# Mutational analysis of a minibinder against an XRE family transcriptional regulator

The target is a transcriptional regulator of the XRE family.

Target sequence: MEKINNNLTSWDDHLDNKYGKQGTTTREKYEQEFEAFKIGVLIQEARKKQHLTQEQLAEKVGTTKNYISRIENNASDIRLSTLMRIISEGLGGHLKLSVDI

Starting binder sequence: MSLSPEQRADLLKSFTKRFKGRDDAAAKMFSGVLDRAKNLDLDEAEEVLEEELEETDPPFLKTFFTDAIEYVKSLKQ

Predicted structure:
Amino acid sequence: MEKINNNLTSWDDHLDNKYGKQGTTTREKYEQEFEAFKIGVLIQEARKKQHLTQEQLAEKVGTTKNYISRIENNASDIRLSTLMRIISEGLGGHLKLSVDI
Amino acid sequence: MSLSPEQRADLLKSFTKRFKGRDDAAAKMFSGVLDRAKNLDLDEAEEVLEEELEETDPPFLKTFFTDAIEYVKSLKQ
Repeated sequence: MEKINNNLTSWDDHLDNKYGKQGTTTREKYEQEFEAFKIGVLIQEARKKQHLTQEQLAEKVGTTKNYISRIENNASDIRLSTLMRIISEGLGGHLKLSVDI
Repeated sequence: MSLSPEQRADLLKSFTKRFKGRDDAAAKMFSGVLDRAKNLDLDEAEEVLEEELEETDPPFLKTFFTDAIEYVKSLKQ
């Protein structure tokens, strides 16, 4: 469709239009939700690599299957100490953080 | 009408910036959906995204597919 291609909005422009540019309040909330989602996926993939069920991971960490399931879908309210425990005691790994300022 | 190479590249570029140099399941998930849509017309691509939205549980994925559907609709204008 030639009309679309003349003034194509990029995905980045679409997000800027909907949520605002980087650093604005609404855009920061969107990015925080994305980061929480990525943390959940990371935990799920690491658990699967260790051949653990959600119940088995929960037992190693001292929590419930339902809590693990919730974190894997949305880690938005996880405490840092809890995340470190899941990674080290549950998954045998190490958390490495970097901050881009 | 399928997604143009430029449209597909823009979607993947925006997403892959966030996963630079990583073999990440989240990045692969989003890229996989876009790859399935690359040769579909825009109406068919919208249908694929709507199916993904119905099948997804994670709240951010629901947000992402909703946004992608809106984006595809905007490309039809």

All structures here are models, and the effects on binding are estimates drawn from them that have not been tested by experiment.

## 1. Arg18His/Phe60Leu/Ala68Leu

Arg18His/Phe60Leu/Ala68Leu is predicted to bind far worse than the starting binder, which remains the baseline. In that binder, Arg18 of helix 1 forms a salt bridge with target Glu31. On helix 4, Phe60 lies against target Tyr30, Glu33, Phe34 and Phe37, and Ala68 against target Trp11. The variant cannot be placed reliably, so lost charge pairing, lost aromatic packing and crowding are all possible causes.

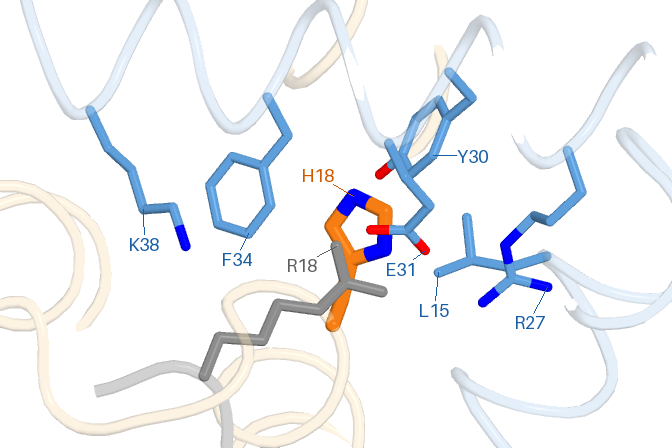
Arg18His overlaid on the earlier pose near target Arg27, Glu31 and Phe34, with the old side chain gray, the new one orange and target residues blue. Dashes in these pictures mark polar contacts in a single prediction; only those that persist from model to model count as bonds in the text.

## 2. Phe19Met/Phe30Ser/Glu70Lys

The calculation strongly disfavors Phe19Met/Phe30Ser/Glu70Lys. In the baseline, loop residue Phe19 meets target Phe34, Phe30 of helix 2 meets target Phe37, and Glu70 of helix 4 pairs with target Lys18. Removing two rings and reversing a complementary charge could each be costly, but no dependable model of the complex emerges to separate them.

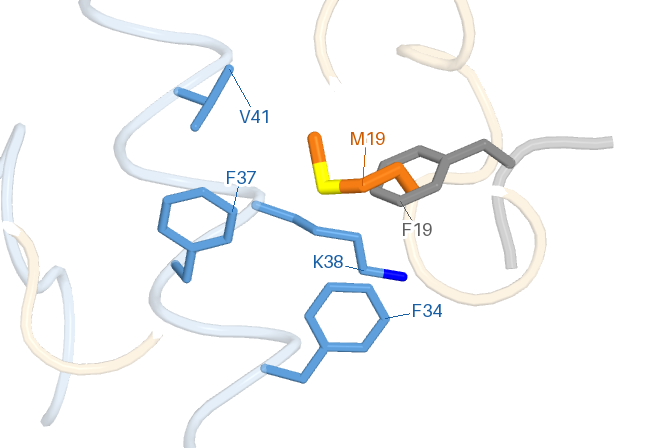
Phe19Met with target Phe34, Phe37, Lys38 and Val41.

## 3. Phe15Val/Phe64Ser

With Phe15Val/Phe64Ser, the design is predicted to bind worse. Val15 in helix 1 gains a contact with target Trp11 that Phe15 lacked, whereas Ser64 in helix 4 only grazes the indole that Phe64 rested against. A small polar side chain probably leaves this large hydrophobic ring poorly covered.

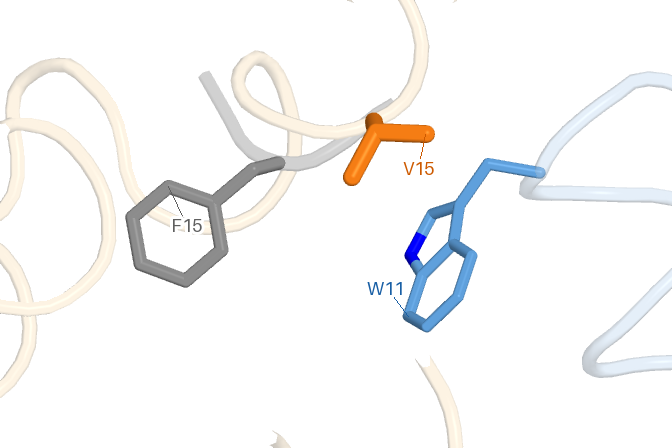
Phe15Val beside target Trp11, with the old binder overlaid on the new pose.

## 4. Ser14Gly/Phe60Trp/Leu75Val

Ser14Gly/Phe60Trp/Leu75Val is disfavored by the calculation. Trp60 reaches the same four target residues as Phe60, so the larger ring gains no partners. The shortened side chains at binder positions 14 (helix 1) and 75 (helix 4) almost lose touch with target Trp11 and Leu8, respectively. Thinner packing, glycine's poor helix propensity or an awkward tryptophan fit could be responsible.

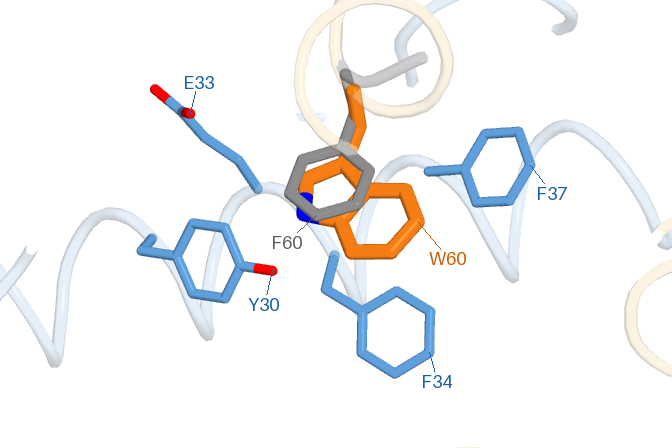
Phe60Trp among target Tyr30, Glu33, Phe34 and Phe37.

## 5. Ser2Asn/Phe15Met/Phe64Trp

Ser2Asn/Phe15Met/Phe64Trp is predicted to bind better and becomes the baseline. Binder position 2 stays outside the interface. Met15 gains a contact with target Trp11, and Trp64 keeps the one Phe64 made. Binder Tyr71 adds a hydrogen bond to the backbone of that tryptophan, while binder Ser14 and Asp67 stop packing against it.

A flexible methionine and a broad indole plausibly enclose target Trp11 more fully, although neither is tested alone. Contact from position 15 is apparently insufficient by itself, since Val15 also made it in design 3.

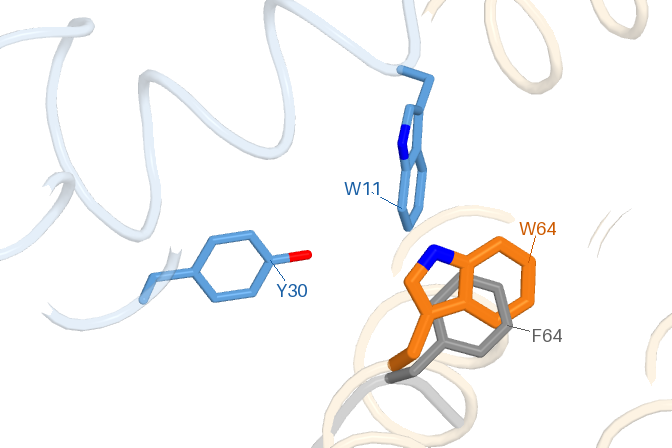
Phe64Trp with target Trp11 and Tyr30.

## 6. Leu11Phe/Phe60Ile

Leu11Phe/Phe60Ile is predicted to bind much worse. Binder position 11, in helix 1, switches from target Ile4 to Trp11, while Ile60 keeps the partners of Phe60. The binder shifts, Met15 leaves target Trp11, and binder Lys17 loses its salt bridge to target Asp12, which binder Asp10 now approaches instead. New hydrogen bonds to target Trp11 apparently fail to compensate. Either the added ring or the branched isoleucine could drive the shift.

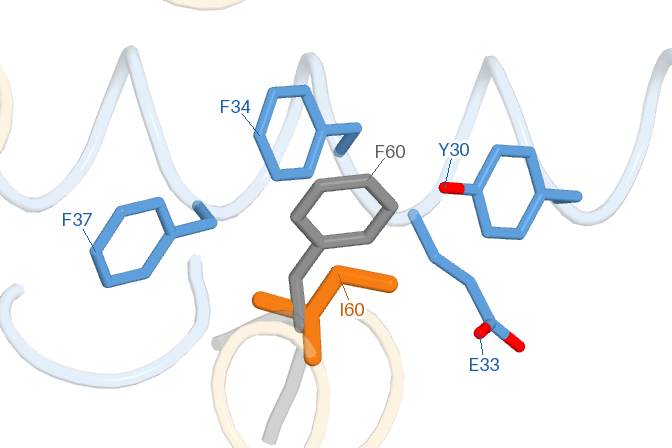
Phe60Ile among target Tyr30, Glu33, Phe34 and Phe37.

## 7. Ala25Arg/Tyr71Glu

Ala25Arg/Tyr71Glu is strongly disfavored. Arg25 in helix 2 contacts target Glu45, as alanine did, without forming a salt bridge. Tyr71 in helix 4 lay across target Thr9, Ser10, Trp11 and His14, hydrogen bonding to the backbone of Thr9 and Trp11. Glu71 merely brushes target Thr9 and His14, and binder Asp67 loses its hydrogen bond to His14. Exchanging a broad ring for a carboxylate that prefers water is the likelier cause.

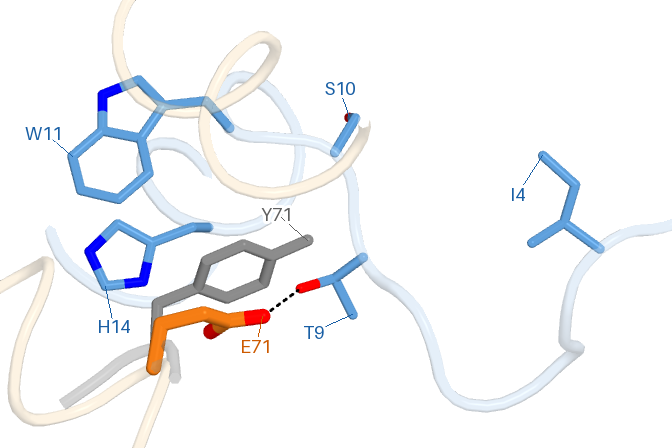
Tyr71Glu beside target Thr9, Ser10, Trp11 and His14.

## 8. Phe19Gln/Ala68Ser

The design carrying Phe19Gln/Ala68Ser is predicted to bind worse. Gln19 still meets target Phe34, but offers a polar amide in place of an aromatic face, and Ser68 retains little contact with target Trp11. Binder Ala25 and Pro59 also lose touch with target Glu45 and Asn73, respectively. Both mutations add polarity beside a target ring, which may explain the decline.

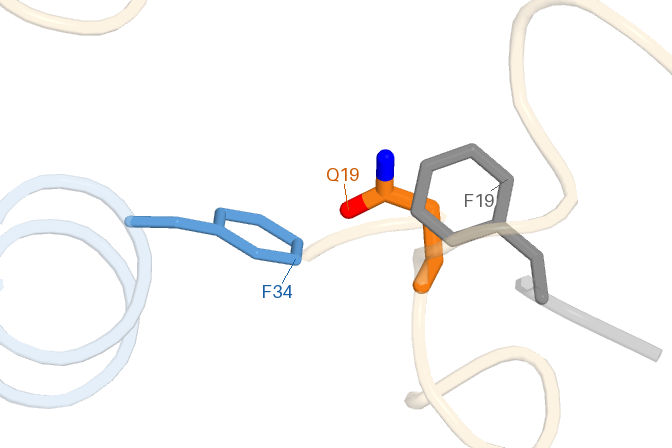
Phe19Gln beside target Phe34.

## 9. Ser14Gln/Arg18Tyr/Phe60His

Ser14Gln/Arg18Tyr/Phe60His is predicted to bind far worse. In the baseline, Ser14 hydrogen bonds to the backbone of target Trp11, Arg18 pairs with target Glu31, and Phe60 sits among the target's aromatic rings. Tyrosine cannot form that salt bridge, and histidine is more polar than phenylalanine, but the variant's placement is too uncertain to show which change matters.

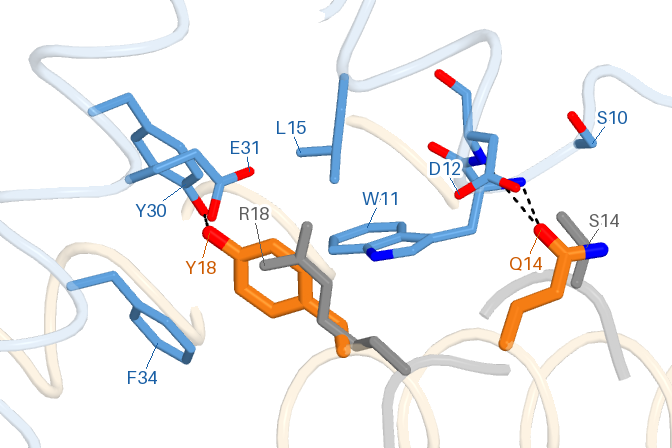
Arg18Tyr and Ser14Gln with target Trp11, Asp12, Glu31 and Phe34.

## 10. Arg18Lys/Ala37Met/Pro58Tyr

The calculation favors Arg18Lys/Ala37Met/Pro58Tyr, and all three mutations enter the baseline. Binder Lys18 preserves the salt bridge to target Glu31 and adds packing against target Phe34, though it remains near the like charge of target Arg27. Met37 in helix 2 makes no consistent target contact.

In the loop before helix 4, Tyr58 keeps proline's contacts with target Phe37 and Asn73, extends to Val41 and hydrogen bonds to Gln44. Binder Met29 also reaches target Val41, while binder Pro59 and Leu75 release target Asn74 and Leu8. Tyrosine seems well suited to a hydrophobic patch with a polar rim, although its contribution is not isolated.

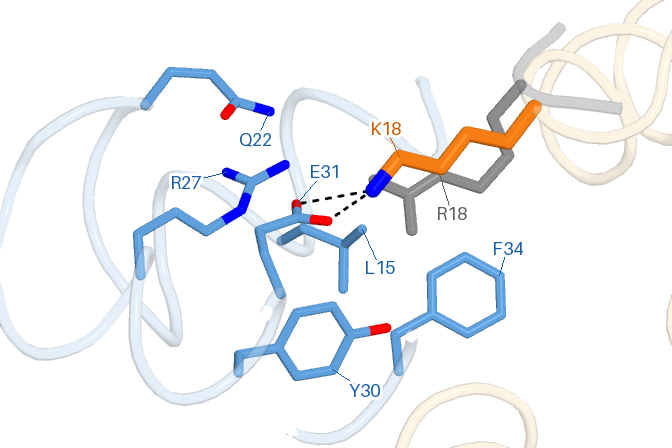
Arg18Lys near target Arg27, Glu31 and Phe34.

## 11. Leu11Phe/Tyr58Ser/Tyr71Phe

Leu11Phe/Tyr58Ser/Tyr71Phe is predicted to bind worse. Phe11 gains a contact with target Leu8, but Ser58 loses target Val41 and Gln44 and scarcely reaches Phe37 and Asn73. Binder Ala25 takes over from Met29 at target Val41. Phe71 stays on target Ser10, Trp11 and His14, giving up Thr9 and both backbone hydrogen bonds. Either tyrosine could account for the loss, and Phe11 cannot be excluded.

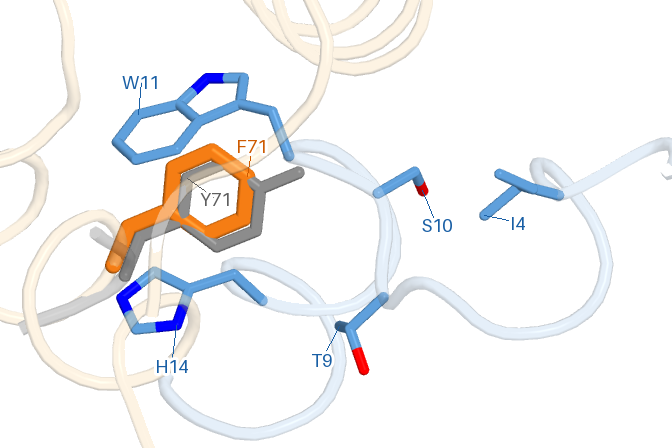
Tyr71Phe beside target Thr9, Ser10, Trp11 and His14.

## 12. Met1Ser/Ala26Tyr

Met1Ser/Ala26Tyr is predicted to bind better, and this pair is carried forward. Neither residue at the binder's N terminus engages the target steadily. In helix 2, Tyr26 keeps alanine's contacts with target Phe37, Lys38 and Val41 and reaches on to Leu42. Fuller coverage of this largely nonpolar surface probably explains the gain. Binder Lys18 loses its salt bridge to target Glu31, suggesting that this pair is dispensable, and binder Arg22 no longer sits near the like charge of target Lys38.

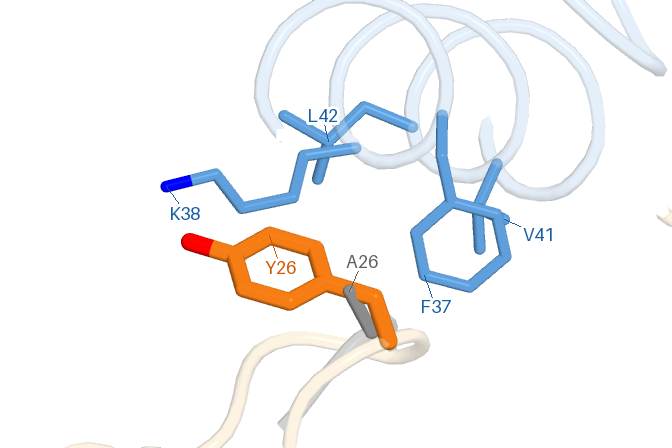
Ala26Tyr against target Phe37, Lys38, Val41 and Leu42.

## 13. Tyr26Phe/Phe60His

Tyr26Phe/Phe60His is heavily disfavored by the calculation. Phe26 no longer reaches target Leu42, and His60 loses target Tyr30. Binder Met29, Phe30 and Tyr58 also give up contacts with target Phe37, Phe34 and Val41, respectively. A restored salt bridge to target Glu31 and a new contact from binder Trp64 to target Phe34 do not rescue the design. The smaller, more polar imidazole may loosen the whole aromatic cluster, though the missing hydroxyl could contribute.

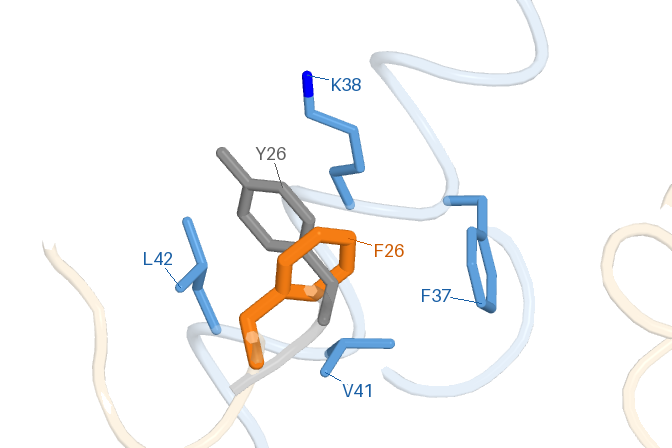
Tyr26Phe with target Phe37, Lys38, Val41 and Leu42.

## 14. Asp67Val/Glu70Ile/Gln77Thr

Asp67Val/Glu70Ile/Gln77Thr is predicted to bind far worse. In the baseline, Asp67 and Glu70 of helix 4 both form salt bridges with target Lys18, and Asp67 also makes hydrogen bonds with target Tyr19 and His14, the latter involving the backbone. Terminal Gln77 has no steady partner. The variant yields no trustworthy complex, but hydrophobic side chains cannot pair with lysine, making loss of this polar network a reasonable explanation.

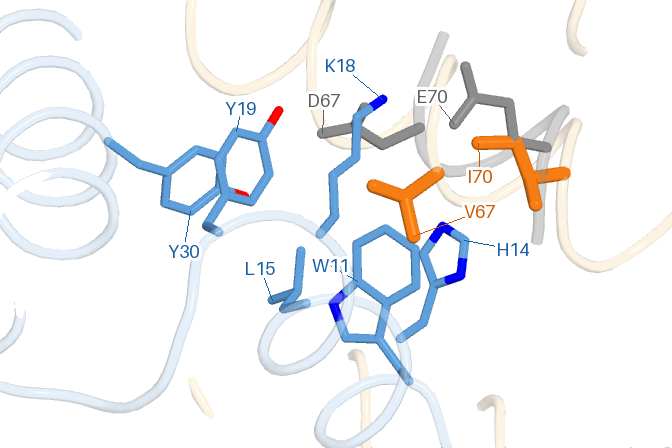
Asp67Val and Glu70Ile overlaid on the earlier pose near target His14, Lys18 and Tyr19.

## 15. Leu61Ile/Tyr71Arg/Ser74Val

The calculation strongly disfavors Leu61Ile/Tyr71Arg/Ser74Val, all in helix 4. Ile61 retains target Phe37, and Val74 only skims target Asn7. Arg71 keeps a hydrogen bond to the target Thr9 backbone, but its packing shrinks to Trp11 alone. Farther away, binder Leu3, Tyr26 and Met29 lose target Leu8, Leu42 and Val41, respectively. As with glutamate, a flexible charged side chain seems a poor substitute for the ring at position 71.

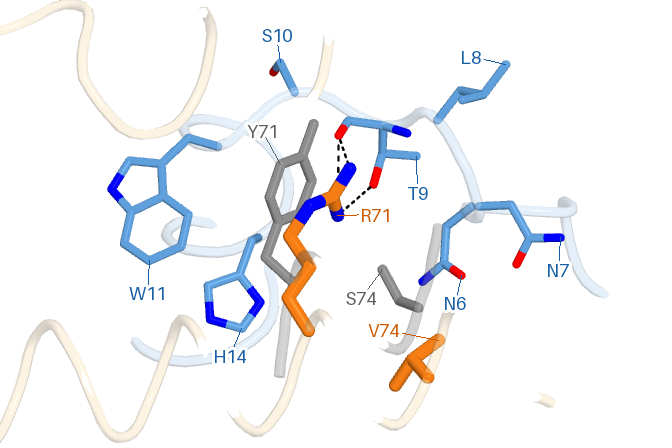
Tyr71Arg and Ser74Val near target Asn7, Thr9, Ser10, Trp11 and His14.

## 16. Ala68Ser/Tyr71Phe

Ala68Ser/Tyr71Phe is predicted to bind about as well as the baseline, which is retained. Ser68 stays against target Trp11. Phe71 loses target Thr9 and both backbone hydrogen bonds but still covers Ser10, Trp11 and His14, suggesting that the ring matters more than the hydroxyl. Although the baselines differ, this also points toward Phe19Gln as the liability in design 8, and toward Tyr58Ser or Leu11Phe in design 11.

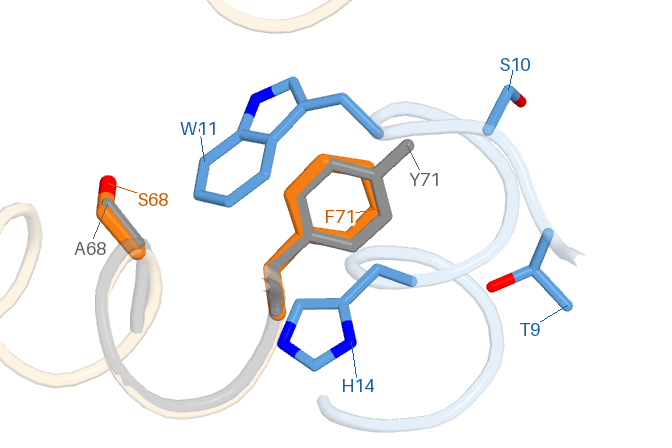
Tyr71Phe and Ala68Ser with target Thr9, Ser10, Trp11 and His14.

## 17. Ala25Asn/Ala68Asp

With Ala25Asn/Ala68Asp, the binder is predicted to bind much worse. Asn25 keeps its contact with target Glu45 and adds a hydrogen bond to it, while Asp68 has almost no contact with target Trp11. Since neutral serine can be tolerated at position 68, the cost may lie in placing a charge beside the indole. Asparagine's low helix propensity could also contribute.

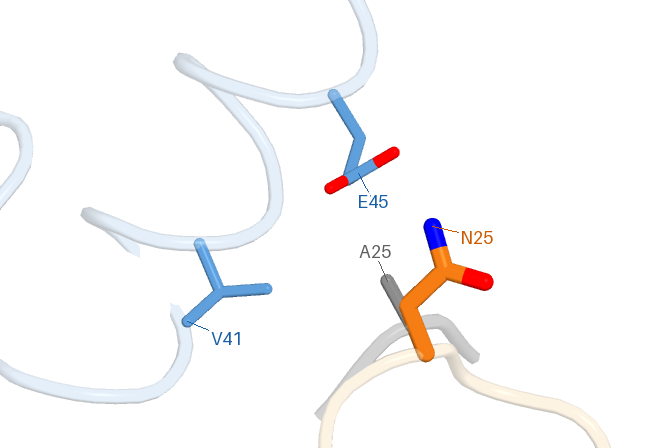
Ala25Asn beside target Val41 and Glu45.

## 18. Ser14Thr/Asp24Ser/Tyr26Met

Ser14Thr/Asp24Ser/Tyr26Met is disfavored. Thr14, like serine, hardly meets target Trp11, and Ser24 in the loop loses a marginal contact with target Leu42. Met26 keeps target Phe37, Lys38 and Val41 but misses Leu42, and binder Phe30 loses target Phe34 and Phe37. The salt bridge to target Glu31 returns without offsetting these losses. Tyr26 may therefore both extend the interface and support neighboring packing.

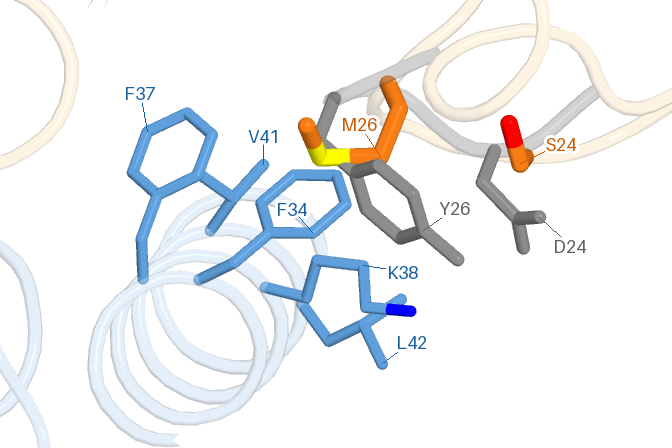
Tyr26Met and Asp24Ser near target Phe34, Phe37, Lys38, Val41 and Leu42.

## The final design and the preferences of the target

Design 12 is the best overall and is predicted to bind far better than the starting binder, in a confidently modeled complex. It carries Met1Ser/Ser2Asn/Phe15Met/Arg18Lys/Ala26Tyr/Ala37Met/Pro58Tyr/Phe64Trp.

Final binder sequence: SNLSPEQRADLLKSMTKKFKGRDDAYAKMFSGVLDRMKNLDLDEAEEVLEEELEETDYPFLKTWFTDAIEYVKSLKQ

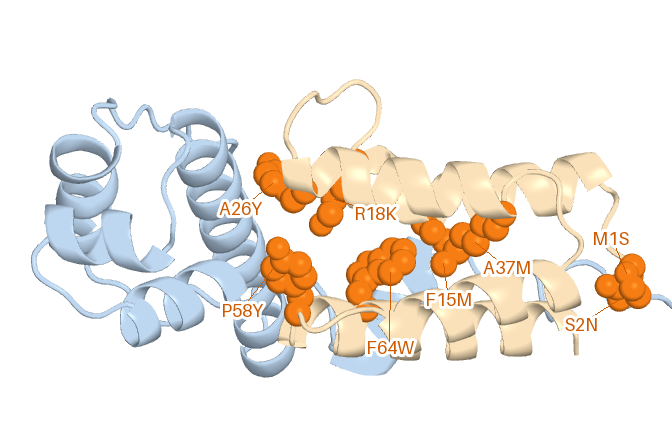
The final complex, with the target pale blue, the binder pale orange and side chains that differ from the start as orange spheres.

The predictions favor broad hydrophobic coverage of two target regions. Around target Trp11, they favor Met15, Trp64, a small uncharged residue at binder position 68, and tyrosine or phenylalanine at 71. Across the target helix from Tyr30 to Leu42, they favor binder Phe60, supported by Phe19, Met29, Phe30 and Leu61, with tyrosines at 26 and 58 extending the interface to target Leu42 and Gln44. Between these regions, acidic side chains at binder positions 67 and 70 suit target Lys18.

The calculation disfavors designs with a charge at binder position 68 or 71, serine at 58 or 64, phenylalanine at 11, or any of the tested replacements for Phe19, Tyr26 or Phe60. Because mutations were always combined, these preferences are inferences. Overall, the predictions favor keeping the aromatic packing and the acidic pair intact over adding isolated polar contacts at the periphery.